Side-chain replacements in a minibinder against a clostridial kinase family protein

The target was a phosphoribulokinase / uridine kinase family protein from Clostridia, possibly a single domain of it.

Target sequence: MIKIVLIAGPSSSGKTSFVHRLSVQLRVNGLKPFPISLDNYFLPRDKTPKDEFGNYDFESIDALGLNLFNNQIIKLIQGEEVELPIFNFKKGEREKNGKIVRLEGDQIILVEGIHSLNDRLTKEIPKDNKYKIYISALTQLNLDEHNRISTKTRHF

Starting binder, 65 residues: QDEDEIYIIAFYQDANGDYLIRAVPDDDENYEVKVFKNGELEKVFIATAEEFINLVAKILVELYQ

Structure prediction before any mutation:
């Protein structure tokens, strides 16, 4: 049922430590984490949205290759092989060759990043496959009904 | 100036409903954990961060199938 864990929080929230500690506990319980970094899904610079001042907006969800991400996660969950992208930050573009991967039987995908809980990132992924975690350092979260996410996603 | 308290929210859905698990600092090393099902409070308990993370891991193992 649950196949992917989506973790978001501000940079000072202890998110990285939480992800590491969760990964350890998953392994202890016989479930291997499979980390996927959203940083590798950046679009090339010439397709990156710009803000009102003409500067690249790398914090926009539209800076990410959403269709590629959704397609690859679905394929991984279905047991298919994918070529995960590797983004070259020096060149501002993807490497020609990514990493060929397939999930082993007892693996759960972990995705961490500022957009991890945004429904647009995981639009094609069934809701009952998703486990969402938000870690807040500065703002008390509003409790909401189904399919709604933390303040970072709805109240910014 | 000190940072605000850290809150941890876990959210998932299954055939029985929508679940929200909220962990809020209770004292220096403990969190007050509240479990909501379909917006209604079902359970409250105290846990360390390690106990909460272990609980989340065990829930994920059960829900993974």
């Amino acid at each position: 049922m649950i196949k992917i864990v989506l973790i978001a929080g501000p940079s000072s929230s202890g998110k990285t430590s939480f992800v590491h500690r969760l990964s350890v506990q998953l392994r202890v319980n016989g479930l291997k984490p499979f980390p996927i970094s959203l940083d590798n899904y950046f679009l090339p610079r010439d397709k990156t949205p710009k803000d009102e001042f003409g500067n690249y907006d790398f914090e926009s969800i539209d800076a990410l290759g959403l269709n590629l991400f959704n397609n690859q996660i679905i394929k991984l969950i279905q047991g298919e092989e994918v070529e995960l992208p590797i983004f070259n930050f020096k060149k501002g573009e993807r490497e020609k060759n990514g990493k060929i991967v397939r999930l082993e039987g007892d693996q759960i995908i972990l995705v961490e990043g500022i957009h991890s809980l945004n429904d647009r990132l995981t639009k094609e992924i069934p809701k009952d496959n998703k486990y969402k975690i938000y870690i807040s350092a500065l703002t008390q979260l509003n409790l909401d009904e189904h399919n709604r996410i933390s303040t970072k996603t709805r109240h910014f | 100036q000190d940072e605000d308290e850290i809150y941890i929210i876990a959210f998932y859905q299954d055939a029985n409903g929508d679940y929200l698990i909220r962990a809020v600092p209770d004292d220096d090393e403990n969190y007050e954990v509240k479990v909501f099902k379909n917006g209604e409070l079902e359970k409250v308990f105290i846990a360390t961060a390690e106990e909460f993370i272990n609980l989340v891991a065990k829930i994920l193992v059960e829900l993974y199938q």

All structures and binding outcomes described here were computed, and none has been measured.

The first step was L63->N, in the binder's helix, where the leucine lay against the target's I2 and shared a backbone hydrogen bond with it. This was predicted to yield a binder equivalent to the starting design, which remained the parent. The pose shifted, but asparagine kept both interactions, suggesting that a hydrophobic side chain was not essential here.

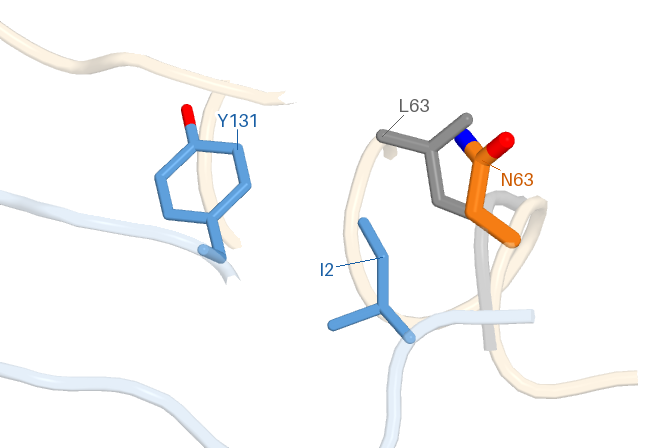
L63->N beside the target's I2 and Y131, with the old side chain gray, the new one orange and the target's residues blue. Dashes in these pictures mark polar contacts in a single prediction; the discussion ignores those that don't recur across predictions.

Next came Y64->L. The binder's tyrosine touched the target's K3, L31, D106, Q107 and I108, and was hydrogen-bonded to K3 and the backbone of Q107. In the prediction, the replacement hurt binding badly, and it was dropped. Leucine reached only L31, probably because it lacked both the length of the ring and a hydroxyl to offer the backbone.

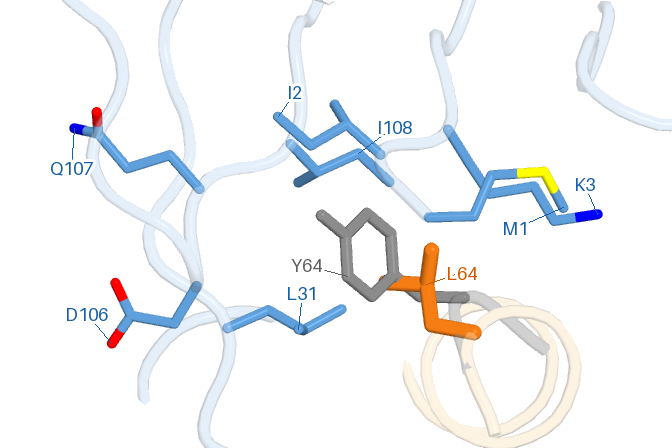
Y64->L with the target's K3, L31, D106, Q107, I108 and their neighbors.

L20->R and L63->M came together. The binder's L20, on its second strand, had no consistent partner, while L63 lay against the target's I2. With both present, the modeled hold on the target stayed about the same, and the parent stood. Arginine found no lasting contact and methionine did what leucine had done, again suggesting a tolerant position 63.

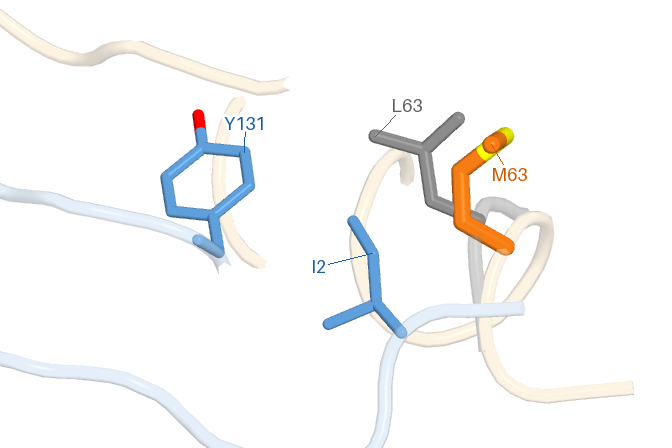
L63->M near the target's I2 and Y131.

E3->V and E5->R changed the loop before the binder's first strand. E3 had no regular contact, and E5 only grazed the target's S136 and A137. The pair appeared to leave predicted binding essentially unaffected and was not kept. Valine brushed the target's L138, and R5 formed a backbone hydrogen bond with it, an interaction that does not call for arginine in particular.

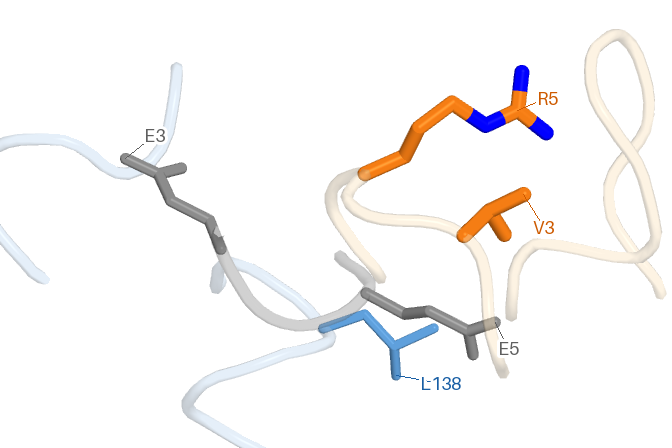
E3->V and E5->R near the target's L138, with the old binder laid onto the new pose.

A49->L replaced a helical alanine of the binder that only just reached the target's R21. The mutant was expected to bind more avidly and became the parent. Leucine now rested against R21. The stem of an arginine is a useful nonpolar surface, and the longer side chain probably covered a patch that alanine had left open.

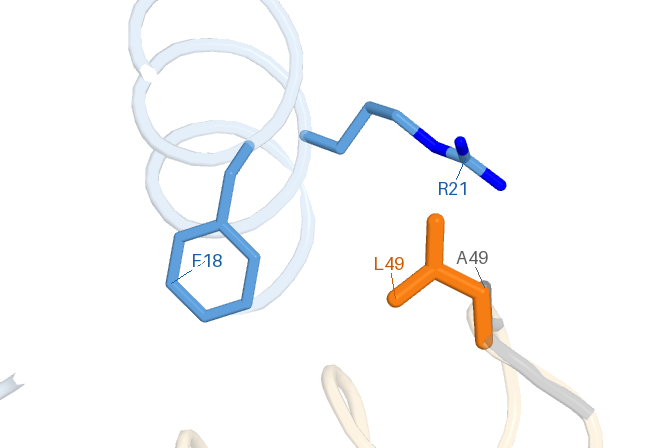
A49->L beside the target's F18 and R21.

A57->L made the same exchange further along the binder's helix, where alanine sat against the target's Q25 and L26. It severely impaired predicted binding and was discarded. Leucine touched the same residues, but the binder's I53 lost the target's L22, and its Y7 lost side-chain contact with Y134 and S136. The helices probably approached too closely here to admit the extra bulk.

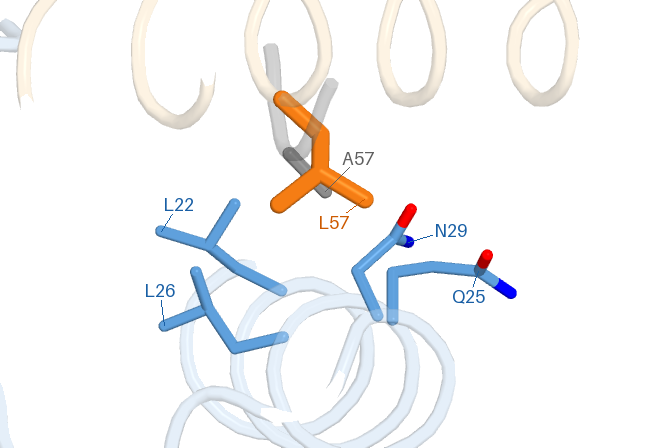
A57->L facing the target's L22, Q25, L26 and N29.

A10->M and Y12->I altered residues of the binder's first strand that both leaned on the target's Y131. Together they yielded a looser binder in the model and were set aside. Both still touched Y131, and methionine also reached I133, but the binder's L49 came off the target's R21. The strand may have seated differently, though neither replacement could be blamed alone.

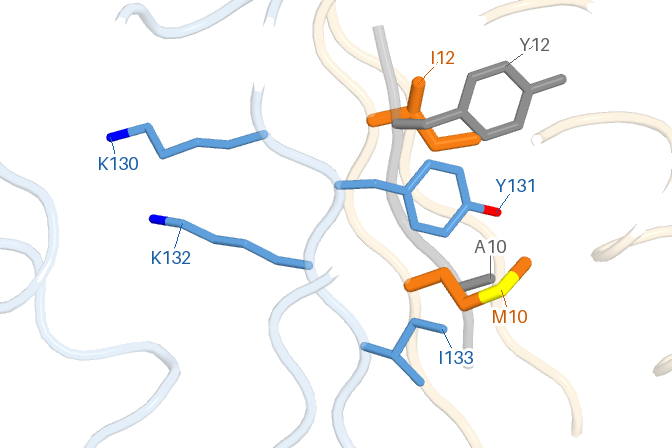
A10->M and Y12->I along the target's K130, Y131, K132 and I133.

I53->Y involved a helical residue of the binder nestled among the target's F18, R21 and L22. It was predicted to hurt binding, and isoleucine stayed. Tyrosine kept F18 and R21 but lost L22, and the pose shifted, taking the binder's A10 and V56 off the target's Y131. The ring was probably too large for this hydrophobic seat.

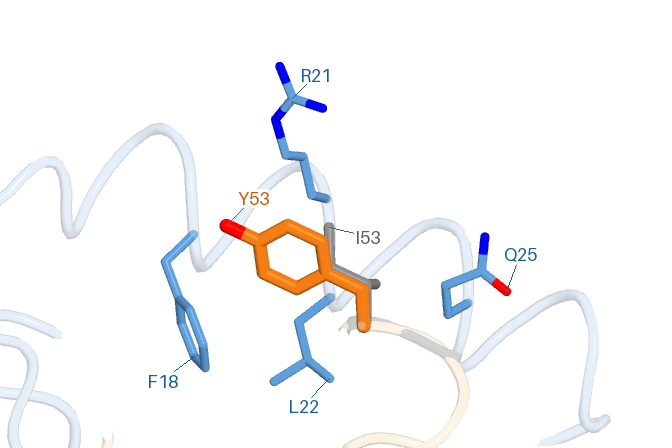
I53->Y among the target's F18, R21, L22 and Q25.

I8->E and F11->M returned to the binder's first strand. I8 touched the target's F18 and I135, while F11 lay against K132 and paired with its backbone. With both replacements, the computed hold loosened, and neither was kept. In a shifted pose, glutamate met the target's L138 and methionine met I133, and the backbone bonds to K132 and S136 were gone. A charge on a hydrophobic face could have displaced the strand, but the two effects were not separated.

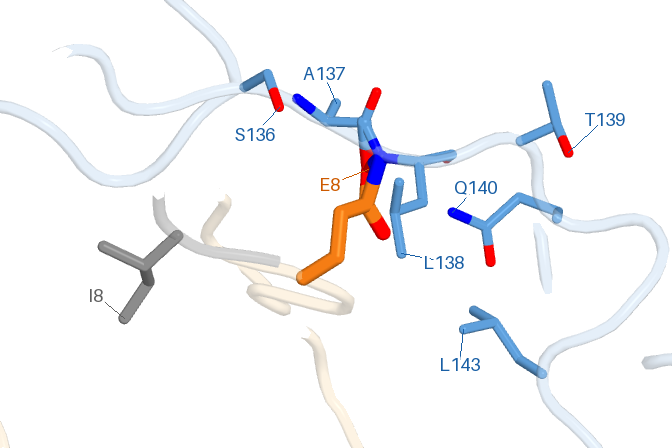
I8->E near the target's S136 through Q140 and L143, with the old binder laid onto the new pose.

Y64->P replaced the binder tyrosine that lay among the target's K3, L31, D106 and Q107. It appeared to impair modeled binding greatly and was rejected. Proline made no lasting contact. It may have disturbed the end of the helix, but the earlier leucine result suggested that losing tyrosine was explanation enough.

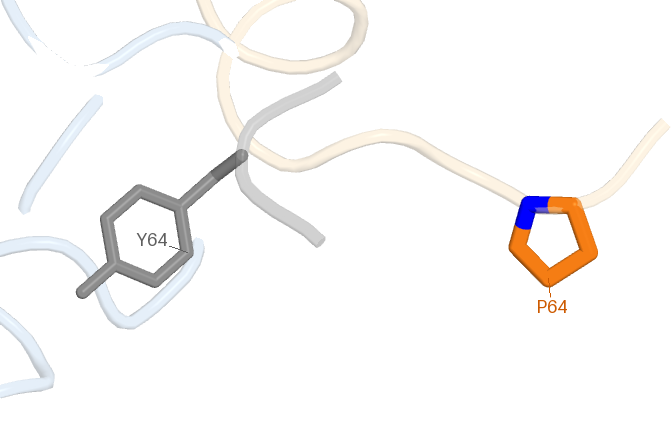
Y64->P, with the old binder laid onto the new pose and no target residue close enough to be drawn.

N54->F was combined with A57->L in the binder's helix. N54 had skimmed the target's Q25 and N29, and A57 abutted Q25 and L26. This mutant was expected to bind far less avidly, so the parent stood. Phenylalanine found no partner. Leucine added N29, while the binder's V56 lost the target's L22 and its L60 lost L26. Crowding at position 57 again seemed likely, leaving the effect of N54->F unknown.

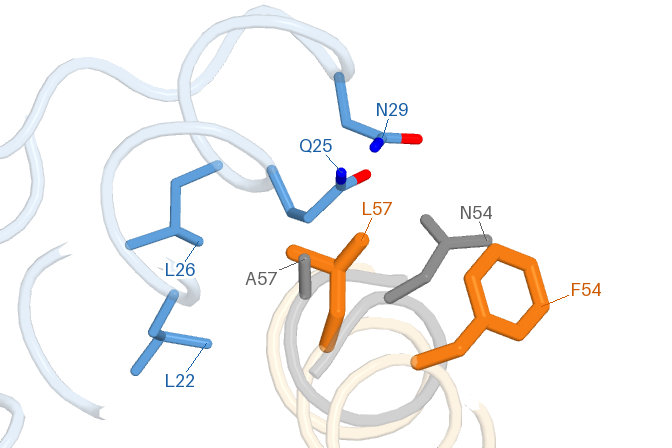
N54->F and A57->L opposite the target's L22, Q25, L26 and N29.

Y12->L exchanged the binder's ring beside the target's Y131 for an aliphatic side chain. It impaired predicted binding and was not adopted. Leucine still touched Y131, but the pose shifted, and the binder's Y7 and L49 lost contacts. Taken with the earlier pair containing Y12->I, this suggested that the aromatic ring helped to seat the strand.

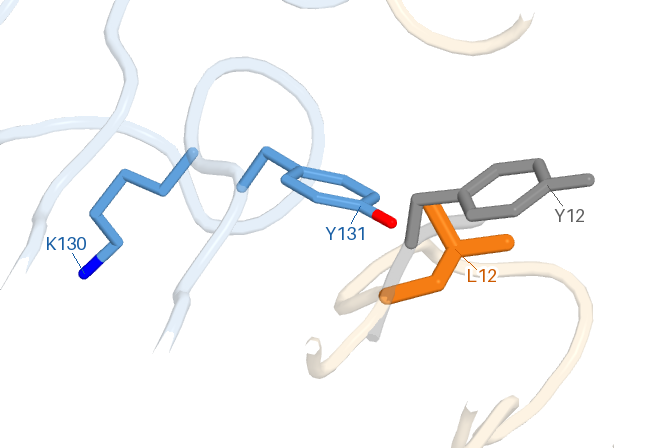
Y12->L next to the target's K130 and Y131.

I9->V shortened a binder residue whose link to the target was a backbone hydrogen bond with Y134. The model yielded a binder on a par with the parent, which was retained. Valine preserved the bond and touched the target's F156. The strand pairing apparently did not depend on the full isoleucine side chain.

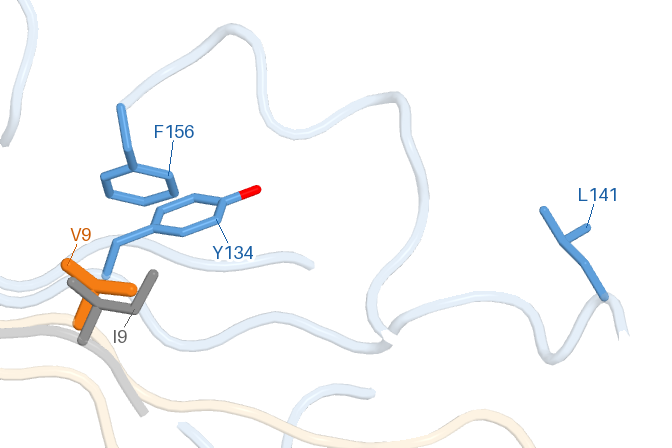
I9->V near the target's Y134, L141 and F156.

I21->P fell in the binder's second strand, where isoleucine had only a glancing contact with the target's Y131. It was predicted to hurt binding greatly and was dropped. The binder took a different pose, with proline just reaching the target's S12 and A137. Proline cannot donate a backbone hydrogen bond, so it probably disturbed the binder's own sheet.

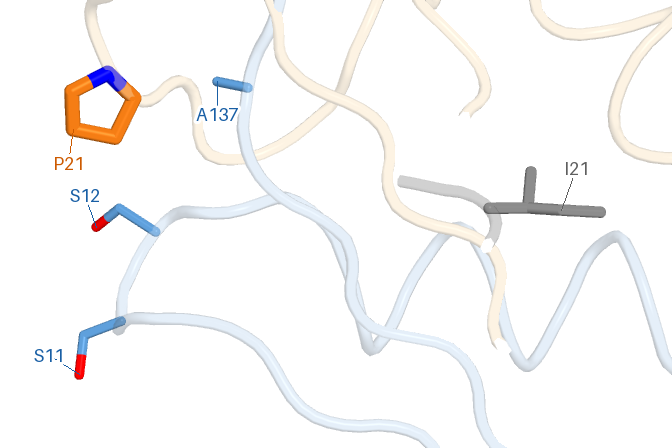
I21->P near the target's S11, S12 and A137, with the old binder laid onto the new pose.

Y64->I revisited the binder tyrosine that was hydrogen-bonded to the backbone of the target's Q107. The modeled hold loosened, though less drastically than with leucine or proline, and tyrosine stayed. Isoleucine touched the target's I2, L31 and I108 but made no hydrogen bond. Nonpolar contact seemed to make up only part of the loss.

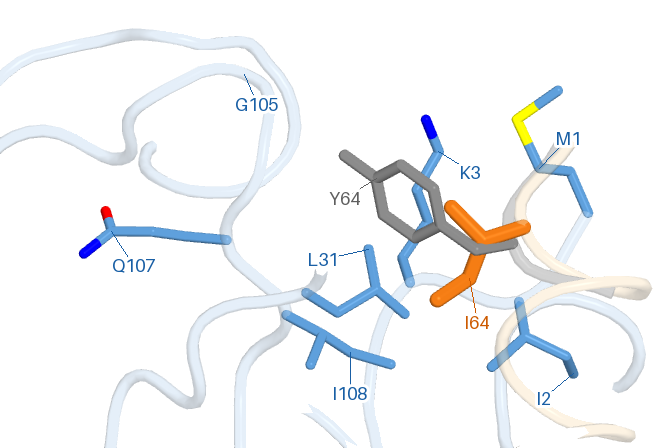
Y64->I with the target's I2, K3, L31, Q107, I108 and their neighbors.

I9->G removed the side chain from the binder residue paired with the target's Y134. It appeared to enhance predicted binding, and this design became the parent. The backbone bond survived. The binder's L20 gained the target's F156, and its I59 and L63 gained Y131, while Y7 and I8 lost some contacts. Glycine usually destabilizes a strand, but here it may have let the binder settle in a way that valine could not. The contacts did not establish the cause.

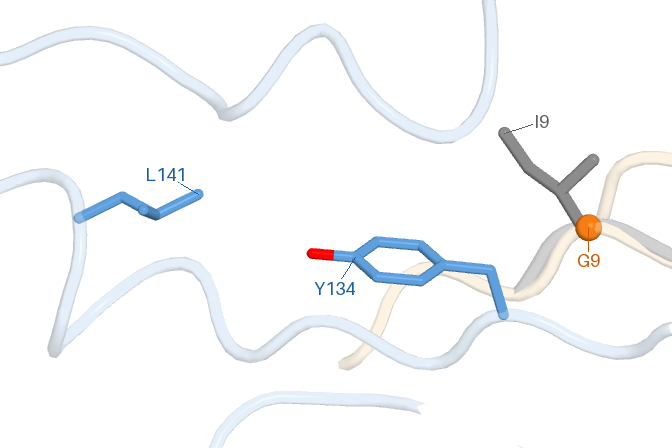
I9->G beside the target's Y134 and L141.

L20->Q changed the binder leucine that had just come to rest on the target's F156. The mutant was expected to bind much as the parent did and was not carried forward. Glutamine made no consistent contact, so the leucine's touch on F156 probably contributed little.

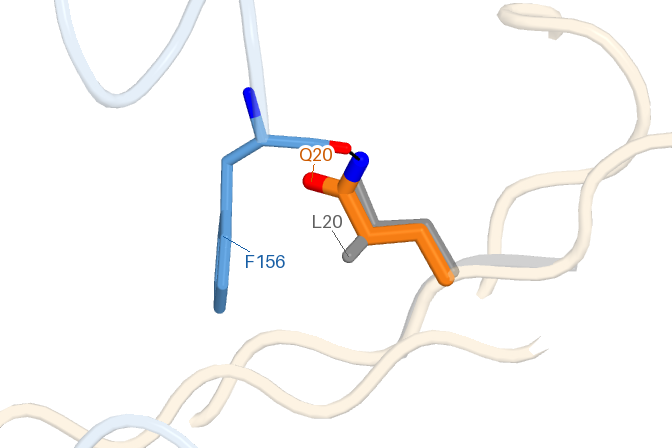
L20->Q near the target's F156.

R22->E and I59->Q were introduced together. R22, on the binder's second strand, had no regular partner, and I59, in its helix, leaned on the target's Y131. The pair improved predicted binding, and both entered the parent. Glutamine kept the contact with Y131 and added a hydrogen bond, while glutamate lightly touched the target's K152. That bond could have helped, as could reversing a positive charge near the target's R148 and K152.

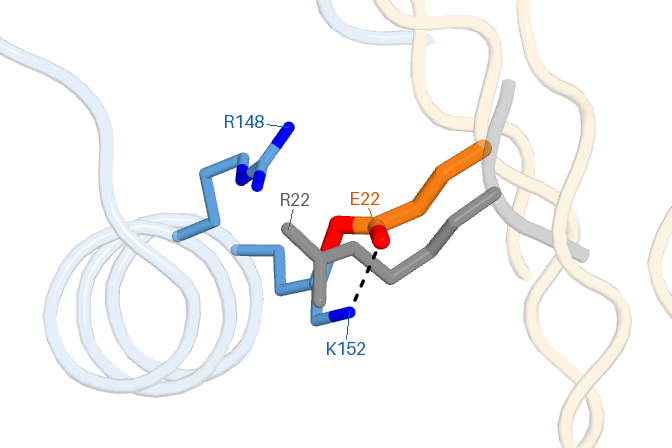
R22->E near the target's R148 and K152.

Q59->G removed the binder glutamine that touched and hydrogen-bonded to the target's Y131. The predicted result was a binder equivalent to the parent, so Q59 stayed. Glycine made no lasting contact, which suggested that the hydrogen bond was dispensable. This pointed toward R22->E as the source of the previous gain, although it was never tried alone.

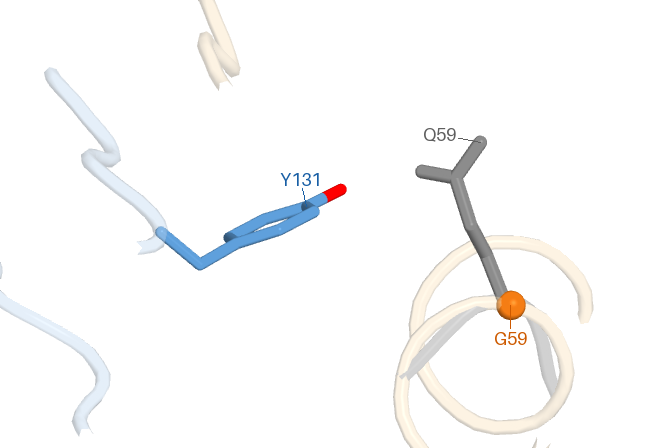
Q59->G beside the target's Y131.

The best design overall carried I9->G, R22->E, A49->L and I59->Q. It was predicted to bind far better than the starting design, with a confidently modeled interface.

Final binder: QDEDEIYIGAFYQDANGDYLIEAVPDDDENYEVKVFKNGELEKVFIATLEEFINLVAKQLVELYQ

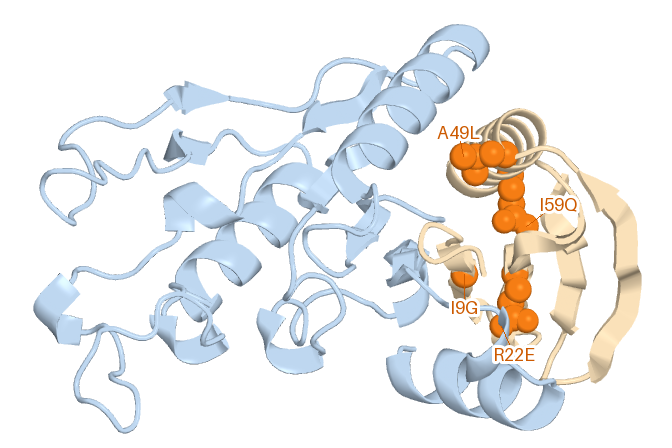
The whole final complex, with the target pale blue, the binder pale orange and the side chains that differ from the start as orange spheres.

For this target, the predictions favored a strand and a helix working together. The binder's strand paired through its backbone at positions 7, 9 and 11 with the target's S136, Y134 and K132. Along it, they favored glycine at 9, tyrosine at 12 against the target's Y131 and, less certainly, a hydrophobic residue at 8 facing F18. In the binder's helix, they favored leucine at 49 against the target's R21, isoleucine at 53 among F18, R21 and L22, and a small alanine at 57 opposite Q25 and L26. The binder's V56 and L60, never varied, completed this nonpolar face. Tyrosine at 64, bonded to the backbone of the target's Q107, outperformed every alternative tried.

Binder positions 3, 5, 20, 59 and 63 appeared tolerant, and an acidic residue at 22, near the target's K152, was tentatively favored. The predictions argued against extra bulk at 53 or 57, proline at 21, giving up the tyrosine at 12 or 64, and the combination of glutamate at 8 with methionine at 11.